# Side-chain edits in a minibinder against a bacterial tautomerase

## Starting design

The starting design is a helical minibinder of 76 residues that cannot be placed on its target with confidence. The target is a bacterial tautomerase cis-CaaD-like domain-containing protein, and the sequence shown may be a single domain of it.

Target sequence: MPLWNIYHPQDAFSDADKQAIAERITALYTDLPKFYVGLVFHPVPKSSFFIGGERADDFVRISVDHIARQIHEDETRRRFLGAVGRLLAPYVADRGLRWEIHIDETPFGLWTIQDMRPPVPGTPQSEQWRADNRPSTPA

Starting binder sequence: GNLTEEQEEVIEDFLDFKLSVYLRPSSVEELFKMLYNFLVKFGLIKDISYEEFREYANNFEEEVEEYLKEQEEEYQ

All structures and binding outcomes here are computational predictions, and none is an experimental measurement. Each trial modifies the best design so far, called the template, and is compared with it. Edits are always to the binder.

## Trial 1: E12R and K18F

E12R with K18F is predicted to be beneficial, and the variant becomes the template. The binder now has a defined position on the target, yet neither new side chain, both in helix 1, touches it consistently. Direct contacts therefore do not explain the gain.

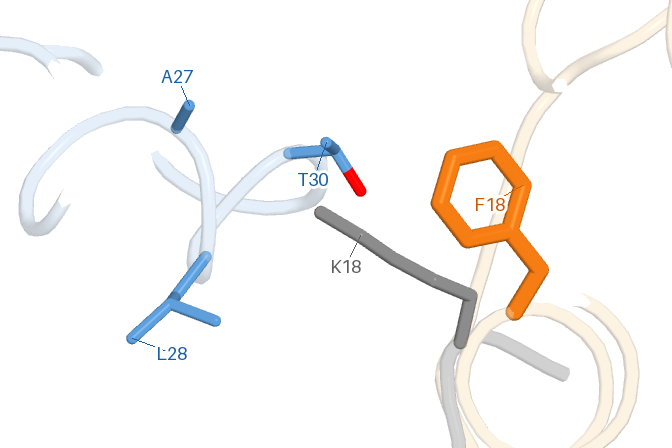
Binder edit K18F with target A27, L28 and T30; in all close-ups the old side chain is gray, the new one orange and the target's residues blue. Dashes in these pictures mark polar contacts in a single prediction; the discussion ignores those that don't recur across predictions.

## Trial 2: E9Y and F42L

Combining E9Y and F42L is expected to reduce affinity sharply, so both are dropped. In the template, E9 only grazes target R86, while F42 in helix 2 lies against target E23, R24, A27 and L87. The variant cannot be placed reliably. Leucine may cover this patch less well than a ring, although the lost acid could also matter.

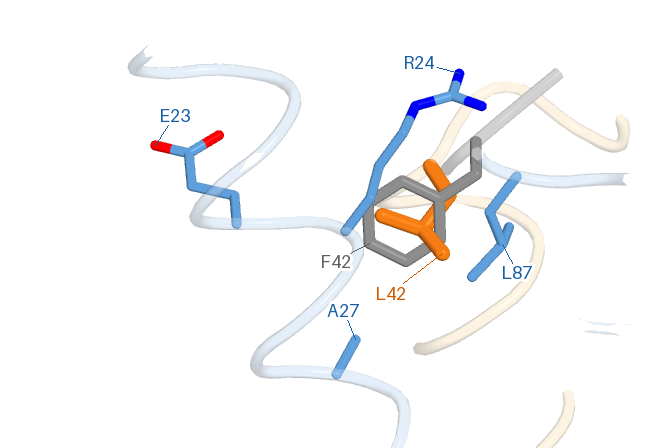
Binder edit F42L with target E23, R24, A27 and L87.

## Trial 3: R24F and F38Y

The R24F and F38Y variant underperforms in silico and is set aside. The binder's loop residue R24 forms a salt bridge with target E127, and F38 in helix 2 rests on target A27 and L87. After the edits, the binding mode is uncertain. Either the missing charge or a hydroxyl on a nonpolar patch could be responsible.

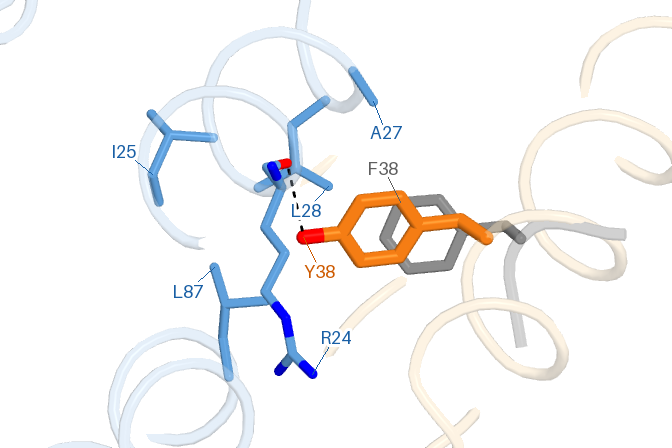
Binder edit F38Y with target R24, I25, A27, L28 and L87.

## Trial 4: V21T and Y22A

Together, V21T and Y22A are expected to enhance affinity, and both are carried forward. Binder V21 brushes target R69, whereas threonine finds no consistent partner. In the loop, replacing Y22 with alanine leaves only a glancing contact with target D31. Contact diminishes at both positions, so the source of the benefit is unclear.

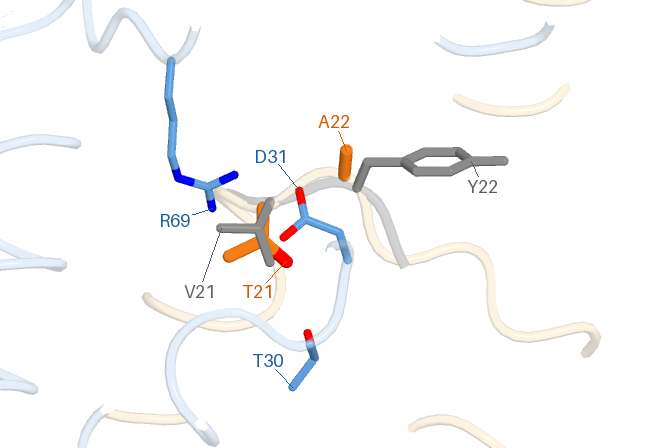
Binder edits Y22A and V21T with target T30, D31 and R69.

## Trial 5: D16A

D16A outperforms the template in silico and replaces it. The aspartate in helix 1 leans on target R79 without forming a salt bridge. Alanine keeps the contact and gains a hydrogen bond to R79 through its backbone. A smaller side chain may let the arginine reach the main chain, and alanine also favors helix formation.

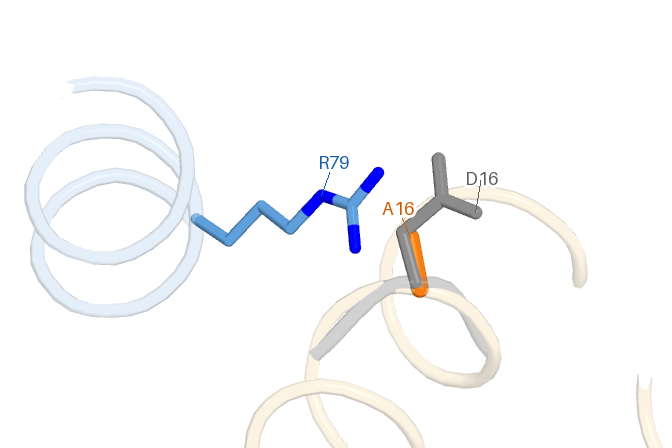
Binder edit D16A with target R79.

## Trial 6: L23E

L23E is predicted to be deleterious, and leucine stays. This loop residue lightly touches target T30, while glutamate sits more firmly against it and adds a salt bridge with target R130. The new contacts do not explain the loss. In general, an ion pair need not repay the cost of stripping water from its charges.

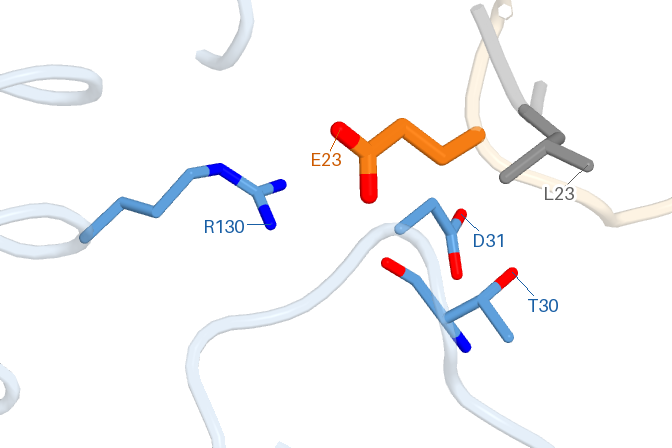
Binder edit L23E with target T30, D31 and R130.

## Trial 7: F42W and L44I

With F42W and L44I, the design underperforms by a wide margin in silico, and the template stands. Tryptophan keeps the contacts of F42 with target E23, R24 and A27 but loses L87. Binder L44 lies along target R86, whereas isoleucine only skims L87. The binder shifts, and its F38 also leaves L87, suggesting that this nonpolar cluster is sensitive to side-chain shape.

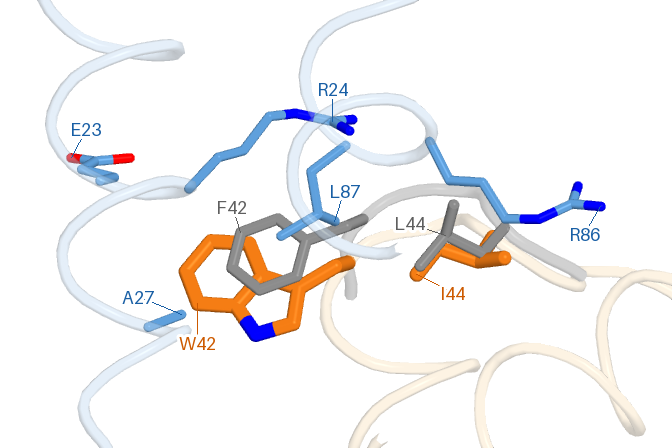
Binder edits F42W and L44I with target E23, R24, A27, R86 and L87.

## Trial 8: F17R and A22I

F17R plus A22I is predicted to be strongly deleterious, and neither is kept. Binder F17 sits among target L28, F80 and A83, and A22 touches target D31. The variant has no dependable placement. A charge among these nonpolar residues is a plausible cause, though the bulkier isoleucine may contribute.

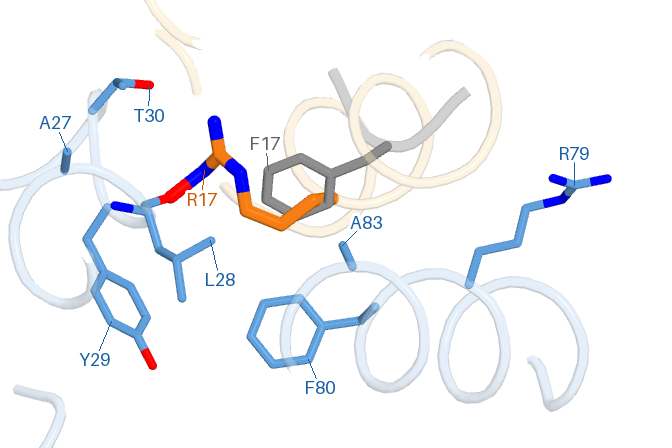
Binder edit F17R with target A27, L28, Y29, T30, R79, F80 and A83.

## Trial 9: D13K and T21Q

A large reduction in affinity is expected from D13K with T21Q, so the template is unchanged. Binder D13 in helix 1 forms a salt bridge with target R86, and T21 just reaches target T30. The edited binder has no well-defined position. Lysine would turn attraction to R86 into repulsion, but its effect cannot be separated from that of the longer glutamine.

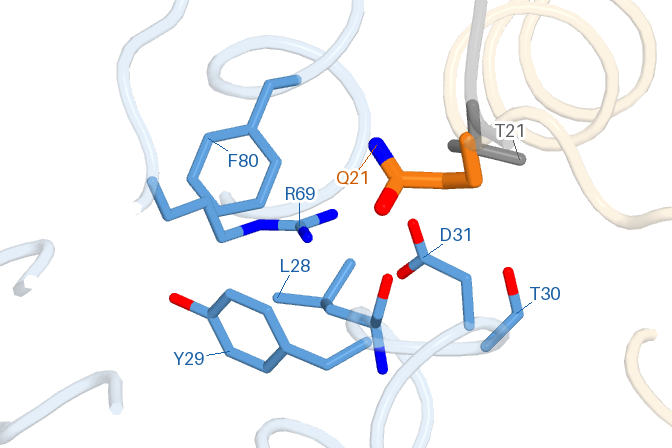
Binder edit T21Q, with the variant overlaid on the template's pose, beside target L28, Y29, T30, D31, R69 and F80.

## Trial 10: D13H and F42M

The pair D13H and F42M falls far short of the template in silico and is discarded. Histidine removes the negative charge facing target R86, and flexible methionine replaces the ring beside target A27 and L87. The placement becomes uncertain. This fits the earlier losses at both positions without showing which matters more.

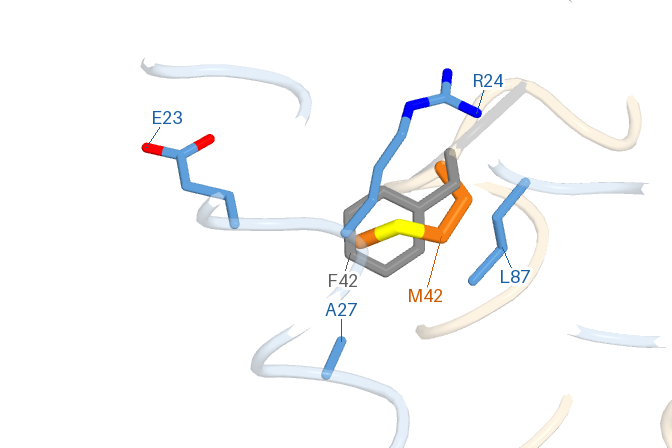
Binder edit F42M with target E23, R24, A27 and L87.

## Trial 11: F14R and F38T

F14R and F38T together are expected to reduce affinity greatly and are not retained. Binder F14 covers target A83, R86 and L87, while F38 meets L87 from helix 2. No reliable complex emerges for the variant. The edits probably dismantle the nonpolar cover over L87, and the new arginine may also repel target R86.

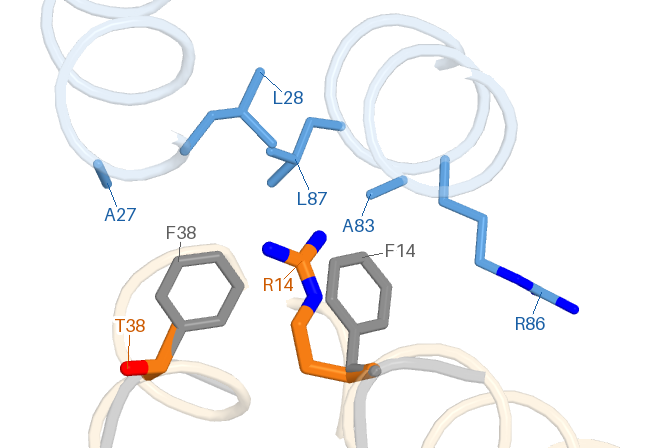
Binder edits F14R and F38T, with the variant overlaid on the template's pose, beside target A27, L28, A83, R86 and L87.

## Trial 12: F17A and M34R

F17A with M34R is predicted to be beneficial, giving a new template. Alanine keeps the contact of F17 with target F80 but gives up L28 and A83. In helix 2, M34 has no regular partner, whereas arginine forms a salt bridge with target D31.

The binder also moves. Its E9 switches from target R86 to R79, its E6 pairs with R86, and its R12 approaches the similarly charged R79. Binder F42 loses target E23 and its backbone hydrogen bond to target R24. The smaller alanine, the new salt bridge or both may drive this rearrangement. Position 17 evidently needs no ring here, which suggests that the arginine or its companion edit caused the loss in trial 8.

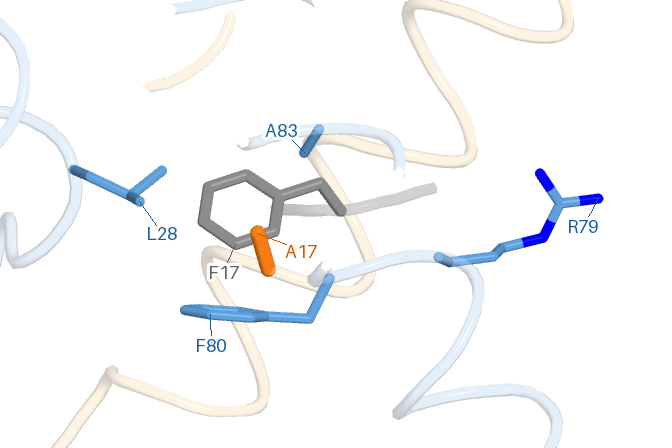
Binder edit F17A with target L28, R79, F80 and A83.

## Trial 13: S20F and S26M

The variant carrying S20F and S26M outperforms in silico and becomes the template. Binder S20 touches target I71 and hydrogen-bonds to R69 through its backbone. Phenylalanine preserves both interactions and extends across target H66, R69, Q70 and F80. In the loop, M26 reaches target D31, where serine had no lasting contact.

Binder T21 also gains a hydrogen bond to the backbone of target T30, and binder R24 gains a salt bridge with D31. The surface buried by the ring is an appealing explanation, but neither edit is tested alone.

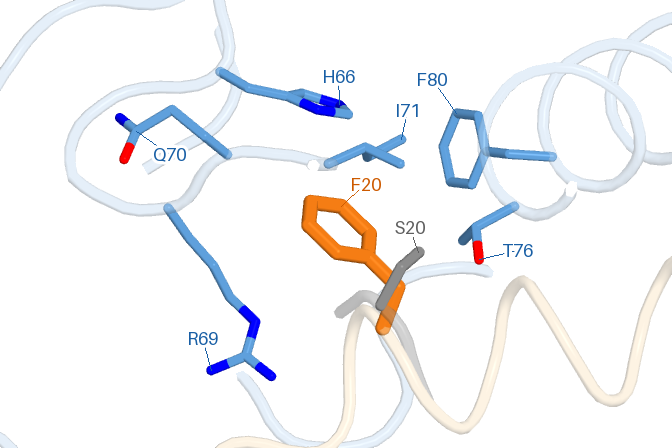
Binder edit S20F with target H66, R69, Q70, I71, T76 and F80.

## Trial 14: E6D and L23E

E6D with L23E is predicted to be neutral, and the template is retained. The shorter acid at position 6 still pairs with target R86. Binder L23 now lies against target L32 and P121, with its backbone hydrogen-bonded to D31. Glutamate keeps these contacts and adds a salt bridge with target R130. As in trial 6, that bridge comes with no net benefit.

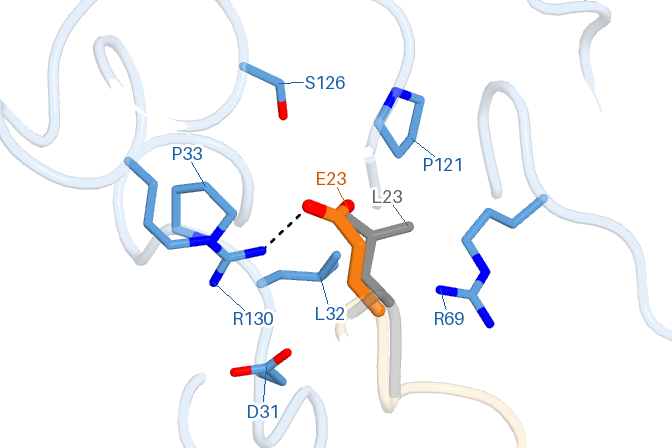
Binder edit L23E with target D31, L32, P33, R69, P121, S126 and R130.

## Trial 15: F20E and F38M

Affinity is expected to fall with F20E and F38M, so both phenylalanines stay. Glutamate touches target I71 and T76 but loses H66, R69, Q70 and F80, and binder T21 loses its hydrogen bond to target T30. Methionine preserves the contacts of F38 with target A27, L28 and L87. This pattern points to position 20 as the likelier cause.

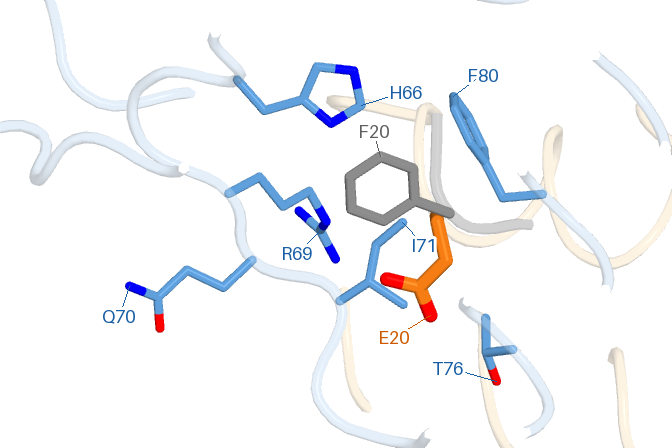
Binder edit F20E with target H66, R69, Q70, I71, T76 and F80.

## Trial 16: A16L and F38L

A16L combined with F38L is predicted to be highly deleterious and is not adopted. Leucine at position 16 adds target E75 and T76 to the existing R79 contact. Leucine at position 38 keeps target A27 but no longer reaches L28 or L87. The added contacts may not offset the uncovered patch, or the larger residue 16 may itself fit poorly.

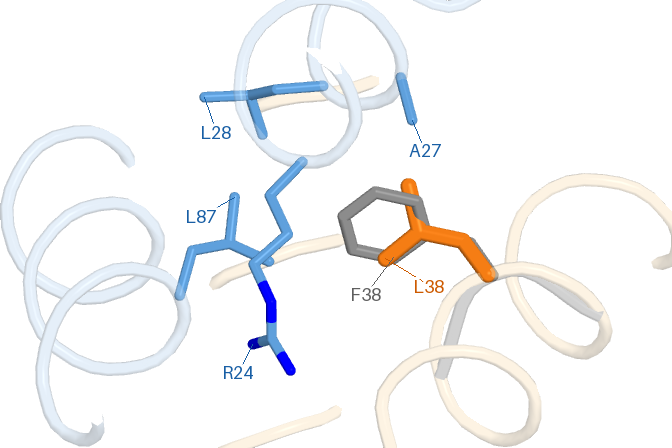
Binder edit F38L with target R24, A27, L28 and L87.

## Trial 17: R24L

R24L performs on a par with the template in silico, and arginine is kept. Binder R24 forms salt bridges with target D31 and E127 but also lies beside the positive R130. Leucine sheds these charge interactions, keeps the backbone hydrogen bond to D31, and rests against target P121 and R130. Relieved repulsion and nonpolar contact may balance the lost bridges.

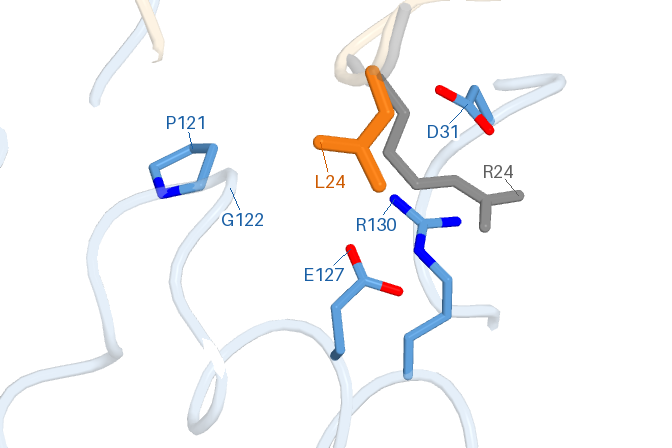
Binder edit R24L with target D31, P121, G122, E127 and R130.

## Trial 18: E9F and Q71E

The E9F and Q71E variant underperforms severely in silico, leaving the template in place. Binder E9 forms a salt bridge with target R79, while binder Q71 in helix 3 makes only marginal contact with target R69. The variant's position is unresolved. Losing the acid is the more obvious explanation, though neither edit is isolated.

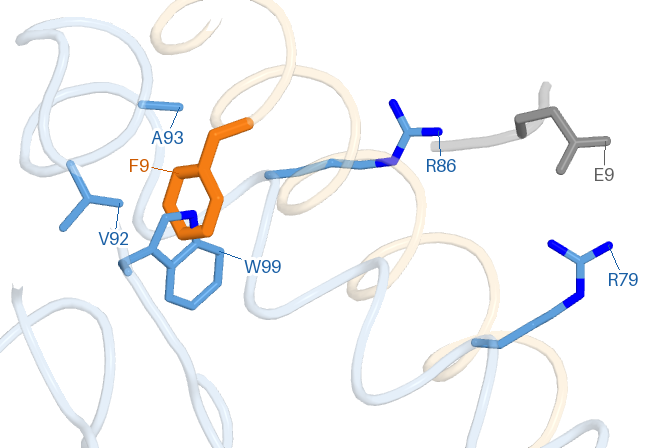
Binder edit E9F, with the variant overlaid on the template's pose, beside target R79, R86, V92, A93 and W99.

## Final design

The best design is the template from trial 13, carrying E12R, D16A, F17A, K18F, S20F, V21T, Y22A, S26M and M34R. It far outperforms the starting design in silico, and its interface is predicted with confidence.

Final binder sequence: GNLTEEQEEVIRDFLAAFLFTALRPMSVEELFKRLYNFLVKFGLIKDISYEEFREYANNFEEEVEEYLKEQEEEYQ

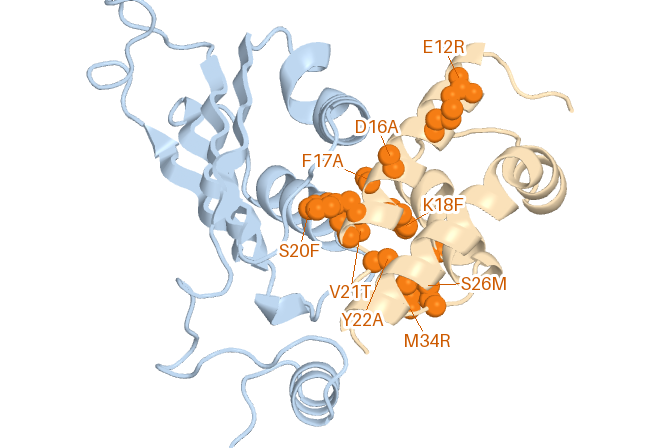
The final complex, with the target in pale blue, the binder in pale orange and side chains that differ from the start as orange spheres.

## What the predictions favor for this target

The predictions favor large nonpolar side chains around target A27, L28 and L87, a patch covered by binder F14, F38, F42 and L44. A further ring, binder F20, spans target H66, R69, Q70, I71 and F80. Every variant replacing one of these residues underperforms, although each also carries a second edit.

Acids at binder positions 6, 9 and 13 suit target R79 and R86. Nearby, alanine is favored over aspartate at position 16 and is accommodated at position 17.

The target loop from Y29 to L32 takes polar partners. Binder T21 hydrogen-bonds to the backbone of target T30, the backbone of binder residues 23 and 24 engages D31, and binder R34 forms a salt bridge with D31. Position 24 accepts arginine or leucine.

The predictions argue against shrinking, enlarging or adding polarity to the rings around target L87, removing the acids at positions 9 and 13, and placing a charge at position 17 or 20. They also give no reason to seek a salt bridge with target R130 from position 23, where the extra contact never accompanies a better design.